# Shaping an Antibody Interface for an Acylphosphatase

A histidine near the end of an arginine-bearing helix marks one face of an acylphosphatase from Verrucomicrobiota. This enzyme was the target, and the binder was an antibody Fv, with residues numbered sequentially along each chain. All structures and outcomes were computed, each effect coming from a comparison of predicted interfaces rather than from an experiment.

Target sequence: MKKRLRAIYSGRVQGVGFRATVARLARHFPLEGAIWNRRDGRVELVVEGEQSAIAGLLDAIRDTHLAPWIDSVDVLWEEPTNQLRGFSISWEEDLHSGC

Starting heavy and light chains: VH: EVQLQESGPSLVKPSQTLSLTCSVTGDSSNIPEWSWIRKFPGNKLEYMGYIHSNGNTNYHPSLKSRISITRDTSKNQHYLQLSSVTTEDTATYYCANPLLGYWGEGTLVTVSA VL: DIVLTQSPATLSVTPGDSVSLSCRASQSVSSDLHWYQQKSHESPRLLIKYAKVLESGIPSRFSGSGSGTDFTLSINSVETEDFGMYFCQQDYGDLDTFGGGTKLEIK

Predicted structure:
């Protein structure tokens, strides 16, 4: 059953290769999604796929060398839109309309 | 168990398009991507590119003007097209997910006039 | 792209010998380096993933070490079934690449 997760990462998460690292990890999971920097200094991730695949990605992020730079993660489970295409990195937060 | 099988022509003339099919059987729902890899005479491997379950593709830079990897999810098939072939494209072609350990049997394609 | 250089190109040994195969990356690939065996007329077989993790079903005489740019596949007490080609592969960069291979042969 397809699920949707939104995660917002706080900490030293911009300008340190965090988005690129997450995108590289996401390649190994059957997920669609997007990750982008927020103007408030946080990084926002949205993903759709099976719950086990989403959990696998979150675990992989937690196990990276970047984990000490993450202060907190706000997680929200949402209804899947089925509009995400691929997995992308954006410089803006309006990517959800192209999903 | 997941099984991969390549199919297509074994002989292609120069300047033509090489077209191969990878048929996937078994439960592949957790497999994130499908790669095409070729082995040249002399035992050299080249990673040609992949298609991800989310639709993303990535191609070897030397091939990107000639390669297309596509899929038909309803048939559980992935396709390789390589245009404008030369004798240097003679190789055994594999469809695979290397890191999960899934490889097809390979199909030898000879490019000869 | 990231170039993987394997050495030696050919390694001739007697069964029972222990050997080490080298793979060097042109830039760091962290631990995202994997090892494959390919015997004549067979498809490649995954041996080691993430530099050090032995794949299920692979004999414990195989082991991997290294990180960054220098990696080693070790075979402790080579058996007759081990002869064939060995390839390293990285998936750290924008595109996966394979090394040129090492042929492990008898004698």
């Amino acid at each position: 059953m397809k699920k949707r997760l939104r995660a917002i990462y706080s900490g030293r998460v911009q300008g340190v290769g965090f988005r690129a690292t997450v995108a590289r990890l996401a390649r190994h999971f059957p997920l669609e999604g997007a990750i982008w920097n927020r103007r408030d200094g946080r990084v926002e991730l949205v993903v759709e796929g099976e719950q086990s695949a989403i959990a696998g990605l979150l675990d992989a992020i937690r196990d990276t060398h970047l984990a000490p730079w993450i202060d907190s993660v706000d997680v929200l489970w949402e209804e899947p839109t089925n509009q995400l295409r691929g997995f992308s990195i954006s410089w803006e937060e309006d990517l959800h309309s192209g999903c | 168990e997941v099984q991969l099988q390549e199919s297509g022509p074994s002989l292609v003339k120069p300047s033509q398009t090489l077209s191969l099919t990878c048929s996937v059987t078994g439960d592949s729902s957790n497999i994130p991507e499908w790669s095409w890899i070729r082995k040249f005479p002399g035992n050299k491997l080249e990673y040609m590119g992949y298609i991800h379950s989310n639709g993303n593709t990535n191609y070897h830079p030397s091939l990107k003007s000639r390669i297309s990897i596509t899929r038909d999810t309803s048939k559980n098939q992935h396709y390789l097209q390589l245009s404008s072939v030369t004798t240097e494209d003679t190789a055994t072609y594999y469809c695979a997910n290397p890191l999960l350990g899934y490889w097809g049997e390979g199909t030898l394609v000879t490019v000869s006039a | 792209d990231i170039v993987l250089t394997q050495s030696p190109a050919t390694l001739s040994v007697t069964p029972g010998d222990s050997v080490s195969l080298s793979c060097r990356a042109s830039q760091s690939v962290s631990s995202d380096l994997h090892w494959y065996q390919q015997k004549s007329h067979e498809s490649p077989r995954l041996l080691i993933k993430y530099a050090k993790v032995l794949e299920s079903g692979i004999p414990s005489r195989f082991s991997g070490s290294g990180s960054g740019t220098d990696f080693t596949l070790s075979i402790n007490s080579v058996e007759t079934e081990d002869f064939g080609m060995y390839f390293c592969q990285q998936d750290y960069g924008d595109l996966d690449t394979f090394g040129g291979g090492t042929k492990l042969e008898i004698k």

Each step made substitutions in the parent sequence, meaning the best design up to that point. The starting antibody had no reliably predicted position on the target, so its residues had no known partners.

## The loops of the combining site

The first step combined heavy-chain S53E in CDR-H2 with light-chain Y92R in CDR-L3. Against the parent sequence, the variant lost on predicted affinity. The two new charges did not establish a clear binding mode.

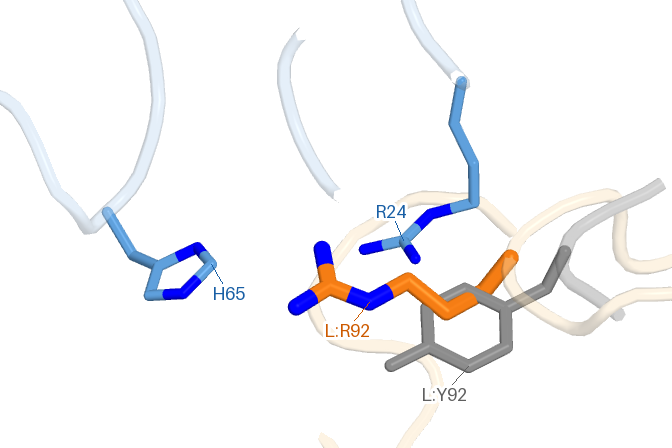
Light-chain Y92R is shown with target Arg24 and His65, the old side chain in gray, the new one in orange and the target's residues in blue. Only one of the repeated predictions is pictured each time, with dashes for its possible hydrogen bonds; a bond that most other predictions lack is treated as absent in the text.

The next step made heavy-chain E33T in CDR-H1, heavy-chain Y50M in CDR-H2 and light-chain Y92M, removing an acid and two aromatic rings. In the prediction, this probably left the antibody binding less tightly. Its placement remained uncertain.

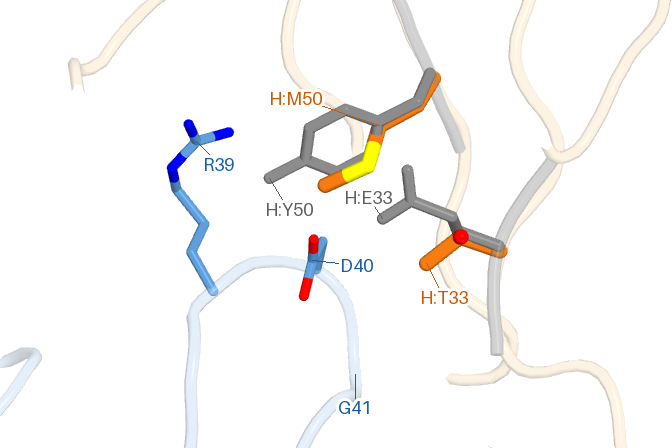
Heavy-chain E33T and Y50M are shown with target Arg39, Asp40 and Gly41, the old binder laid onto the new pose.

Heavy-chain H52F exchanged a polar ring in CDR-H2 for a nonpolar one. For this variant, predicted binding deteriorated. There were no trustworthy contacts to explain why.

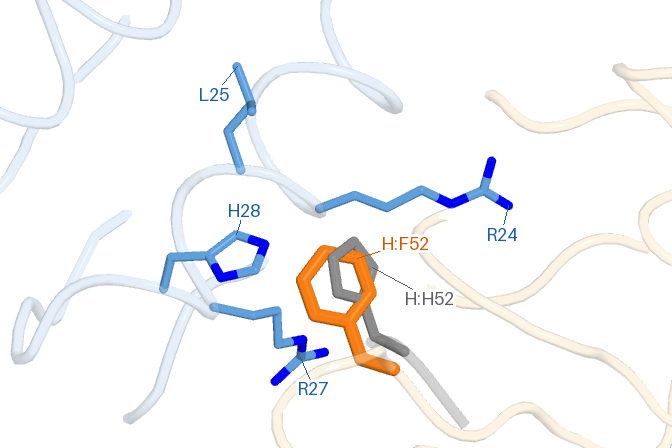
Heavy-chain H52F is shown with target Arg24, Leu25, Arg27 and His28, the old binder laid onto the new pose.

Heavy-chain P32L and L99A removed a rigid proline from CDR-H1 and shortened a side chain in CDR-H3. They yielded a binder expected to grip the target less firmly than the parent sequence, again without a settled orientation.

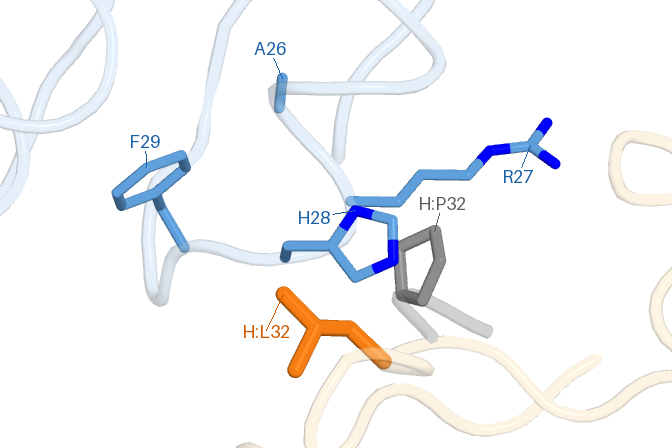
Heavy-chain P32L is shown with target Ala26, Arg27, His28 and Phe29, the old binder laid onto the new pose.

Heavy-chain H52D, with light-chain D91Q and Y92D, added an acid to CDR-H2 and moved another along CDR-L3. In a word, the predicted result was worse. The complex stayed poorly defined.

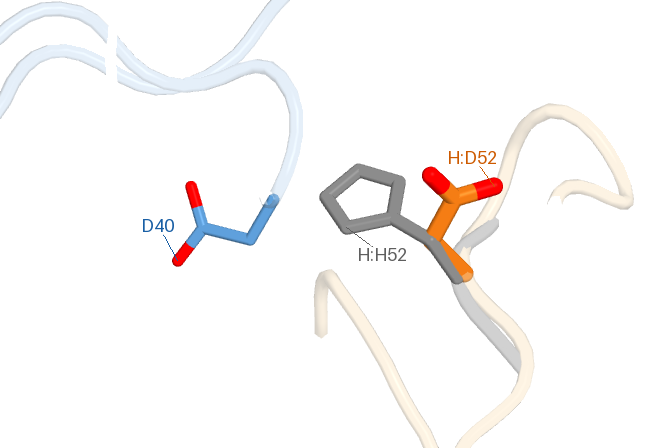
Heavy-chain H52D is shown with target Asp40, the old binder laid onto the new pose.

Heavy-chain Y50F and L99Y came with light-chain Y92E, removing a hydroxyl from CDR-H2, adding a ring to CDR-H3 and acidifying CDR-L3. In the model, this variant seemed to bind less strongly than the parent sequence. No substitution could be singled out as the cause.

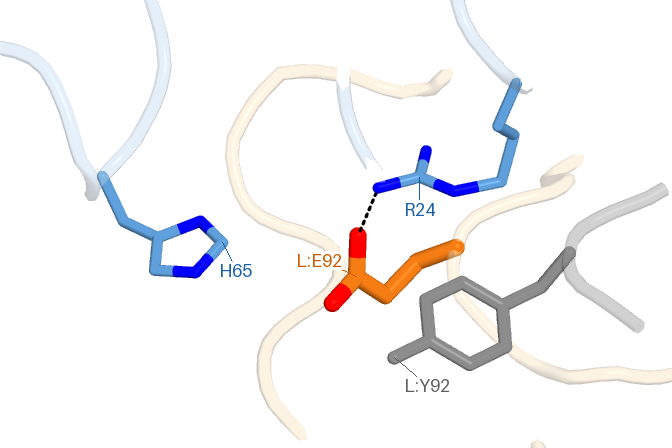
Light-chain Y92E is shown with target Arg24 and His65.

Heavy-chain I31M, Y50E and H52W placed a flexible side chain in CDR-H1 and an acid and a bulky indole in CDR-H2. The variant fell behind the parent sequence in predicted affinity, and no dependable interface appeared.

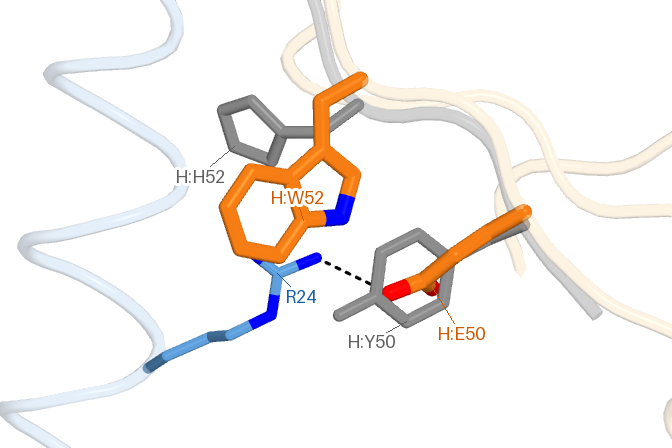
Heavy-chain H52W and Y50E are shown with target Arg24, the old binder laid onto the new pose.

Heavy-chain I31T made CDR-H1 more polar, while light-chain D96E lengthened an acid in CDR-L3. The pair was predicted to leave the antibody bound less tightly. Where it sat was still unresolved.

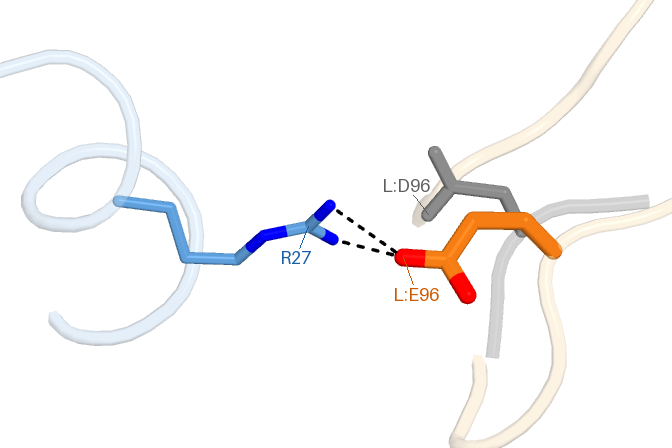
Light-chain D96E is shown with target Arg27, the old binder laid onto the new pose.

Heavy-chain S53E returned, now with light-chain D91N, which neutralized an acid in CDR-L3. Computed binding weakened, with no reliable structure to suggest a reason.

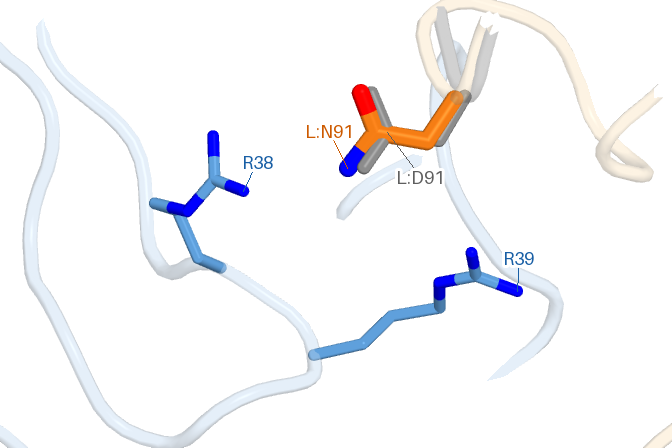
Light-chain D91N is shown with target Arg38 and Arg39, the old binder laid onto the new pose.

Heavy-chain N54R, L99Y and L100Y put a long cation in CDR-H2 and two aromatic rings in CDR-H3, at positions with no known partners. They yielded a binder predicted to grip the target far more firmly, and it became the parent sequence.

The complex now had a well-defined arrangement. Heavy-chain Arg54 formed a salt bridge with target Glu32, hydrogen-bonded to the backbone of target Leu31 and lay against target Gly86. Heavy-chain Tyr99 rested on target His28 and Phe29, while heavy-chain Tyr100 hydrogen-bonded to the backbone of that histidine. Arginine can reach an acid and a backbone carbonyl at once, and tyrosine offers both a flat surface and a hydroxyl. These complementary anchors probably fixed the orientation, although their separate contributions were unknown.

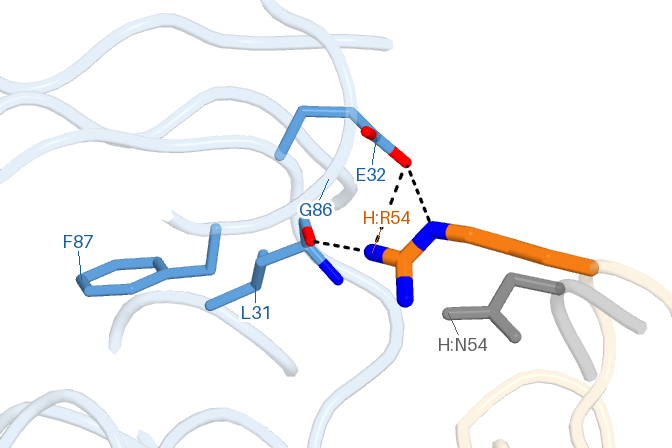
Heavy-chain N54R is shown with target Leu31, Glu32, Gly86 and Phe87, the old binder laid onto the new pose.

## Around the target's helices

The next step combined heavy-chain H52K with light-chain Y50L and D91K. Heavy-chain His52 had only grazed target Arg27. Light-chain Tyr50, in CDR-L2, had covered target Leu25, Asp63 and Thr64, and light-chain Asp91 had hydrogen-bonded to target His28. On balance, the prediction was worse.

The antibody moved to another surface. Heavy-chain Lys52 lay against target Arg39 and bonded to its backbone, and light-chain Leu50 met target Ile8, Asp74 and Leu76. Light-chain Lys91 made a backbone hydrogen bond to target Arg38 and a salt bridge with target Asp40, but sat near the like charge of Arg39. These contacts apparently did not make up for those abandoned, and the parent sequence was kept.

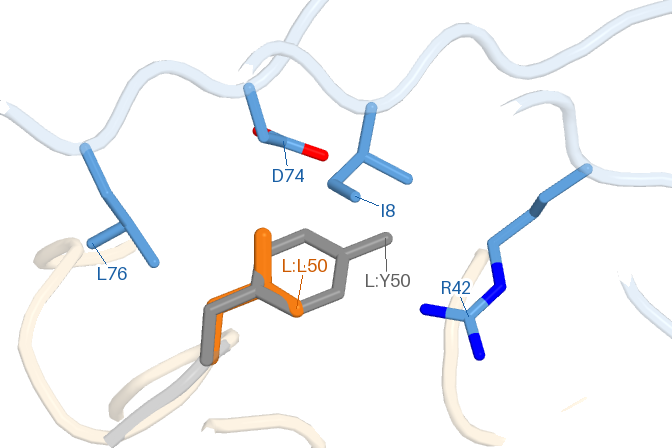
Light-chain Y50L is shown with target Ile8, Arg42, Asp74 and Leu76, the old binder laid onto the new pose.

Heavy-chain N30K and Y50K replaced a CDR-H1 asparagine that had hydrogen-bonded to target Ser52 and a tyrosine that had leaned on target Arg27. The variant was predicted to bind far less strongly than the parent sequence and was discarded. It no longer had a credible position on the target. Repulsion between heavy-chain Lys50 and target Arg27 was a plausible cause, as was loss of the asparagine's hydrogen bond, but the two could not be separated.

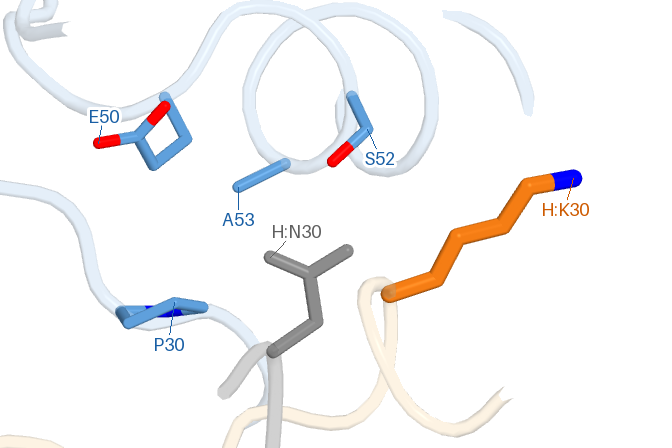
Heavy-chain N30K is shown with target Pro30, Glu50, Ser52 and Ala53.

Heavy-chain S29A accompanied light-chain D32F in CDR-L1. The serine had just brushed target Pro30, whereas the aspartate had formed a salt bridge with target Arg24. Against the parent sequence, the variant won on predicted affinity, and both substitutions were carried forward.

Heavy-chain Ala29 made no lasting contact. Light-chain Phe32 spread over target Thr21, Arg24 and Leu25, and the backbone of light-chain Tyr92 gained a hydrogen bond to Arg24. An exposed salt bridge competes with water and may be worth less than a ring covering a helix face, including the arginine's hydrocarbon stem. That was the likeliest explanation, though D32F was never tested alone.

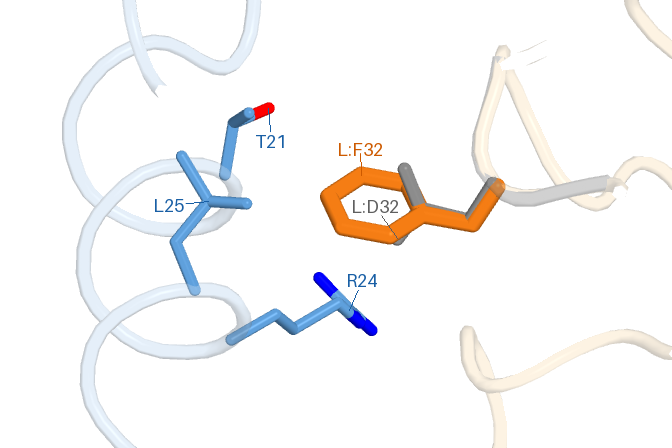
Light-chain D32F is shown with target Thr21, Arg24 and Leu25.

## The proline loop and the helical face

Heavy-chain S53F enlarged a serine that had made no persistent contact with the target. In the model, it left the antibody binding more tightly, and it entered the parent sequence. Heavy-chain Phe53 lay against target Pro30, in the loop following the histidine-bearing helix, and light-chain Asp91 now also nestled against target His28. As the only substitution, S53F accounted for the gain, probably because an aromatic face pairs well with a proline ring that serine was too short to cover.

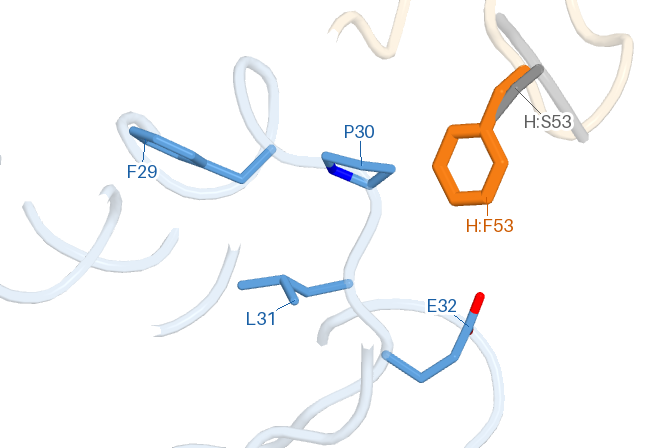
Heavy-chain S53F is shown with target Phe29, Pro30, Leu31 and Glu32.

Light-chain Y50F and A51V altered neighbors in CDR-L2. Tyr50 had rested on target Leu25, Asp63 and Thr64, while Ala51 had no regular partner. Predicted binding improved, and both substitutions were retained.

Light-chain Phe50 touched the same target residues, light-chain Val51 made no stable contact, and heavy-chain Tyr50 lost its packing against target Arg27. The contacts therefore did not explain the gain. Removing a hydroxyl may have made the ring easier to bury, or valine may have steadied the loop.

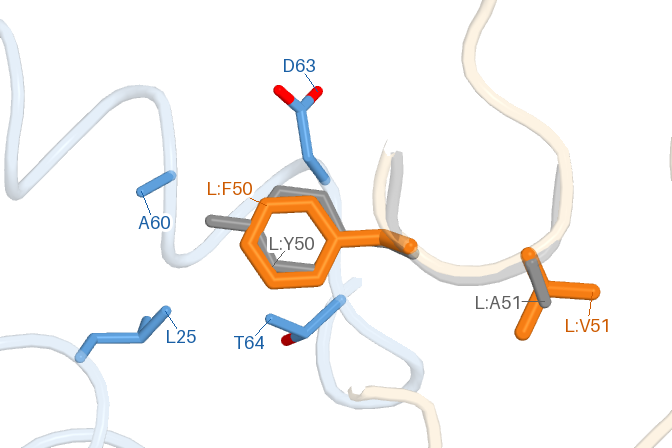
Light-chain Y50F and A51V are shown with target Leu25, Ala60, Asp63 and Thr64.

Heavy-chain F53D replaced the ring on target Pro30, while light-chain F50Y restored the hydroxyl to the ring over target Leu25, Asp63 and Thr64. The resulting binder was expected to grip less firmly, so the parent sequence stood.

Light-chain Tyr50 kept those partners, but heavy-chain Asp53 had none, and heavy-chain Arg54 slipped off target Gly86. Uncovering the proline probably contributed, consistent with the earlier advantage of phenylalanine over serine, although the hydroxyl may have shared the blame.

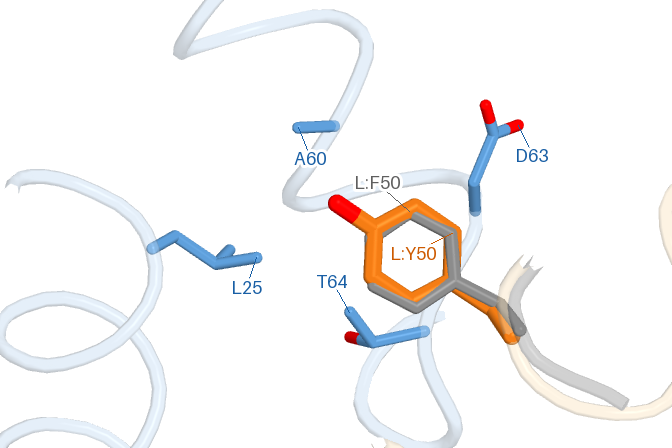
Light-chain F50Y is shown with target Leu25, Ala60, Asp63 and Thr64.

Heavy-chain Y50S came with light-chain Y92H. The heavy-chain tyrosine now only skimmed target Arg27, while the light-chain tyrosine lay against target Arg24 and hydrogen-bonded to it through its own backbone. In a word, the predicted effect was neutral, and the parent sequence was kept.

Light-chain His92 preserved both interactions, and heavy-chain Ser50 had no steady partner. Elsewhere, heavy-chain His52 gained a hydrogen bond to the backbone of target Arg27, and light-chain Ser31 settled against target Thr64. Heavy-chain Tyr47 lost its hydrogen bond to Arg27, and light-chain Asp91 its packing on target His28. These small changes may have canceled out.

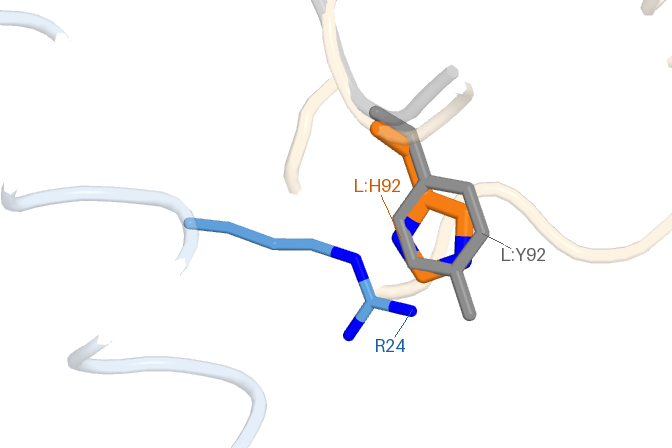
Light-chain Y92H is shown with target Arg24.

## The assembled interface

The best design carried heavy-chain S29A, S53F, N54R, L99Y and L100Y with light-chain D32F, Y50F and A51V. It was predicted to bind far better than the starting antibody, through a confidently modelled interface.

Its sequence was: VH: EVQLQESGPSLVKPSQTLSLTCSVTGDSANIPEWSWIRKFPGNKLEYMGYIHFRGNTNYHPSLKSRISITRDTSKNQHYLQLSSVTTEDTATYYCANPYYGYWGEGTLVTVSA VL: DIVLTQSPATLSVTPGDSVSLSCRASQSVSSFLHWYQQKSHESPRLLIKFVKVLESGIPSRFSGSGSGTDFTLSINSVETEDFGMYFCQQDYGDLDTFGGGTKLEIK

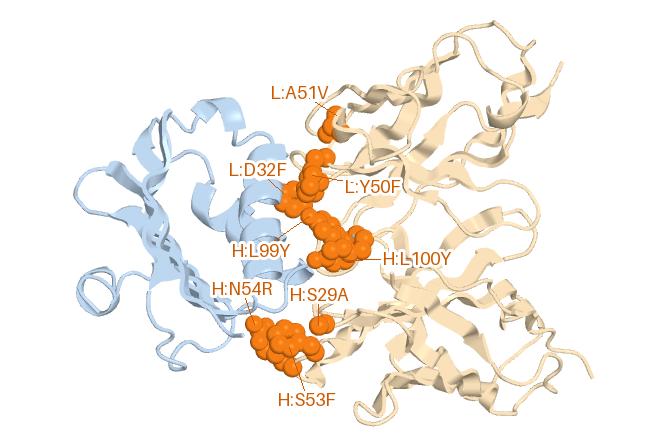
The whole final complex is shown with the target in pale blue, the binder in pale orange and the side chains that differ from the start as orange spheres.

The predictions favored aromatic cover along the target's helices and the adjoining loop. Light-chain Phe32 covered target Thr21, Arg24 and Leu25, and light-chain Phe50 covered target Leu25, Asp63 and Thr64. Heavy-chain Tyr99 and Tyr100 engaged target His28, while heavy-chain Phe53 and Pro32 met target Pro30. Light-chain position 92 appeared to accept either tyrosine or histidine beside target Arg24.

They also favored specific polar partners. Target Glu32 paired with the long cation of heavy-chain Arg54. Target Arg27 was held by the acids of heavy-chain Glu33 and light-chain Asp96, with a hydrogen bond from heavy-chain framework Tyr47. Short polar side chains completed the interface: light-chain Asp91 at target His28, light-chain Ser30 and Ser31 at target His65, and heavy-chain Asn30 at target Ser52. Several of these roles rested on modelled contacts alone.

The predictions argued against a small or acidic residue at heavy-chain position 53. More tentatively, because the substitutions came in groups, they argued against lysines at heavy-chain positions 30, 50 and 52 and light-chain position 91, and against giving up the ring at light-chain position 50.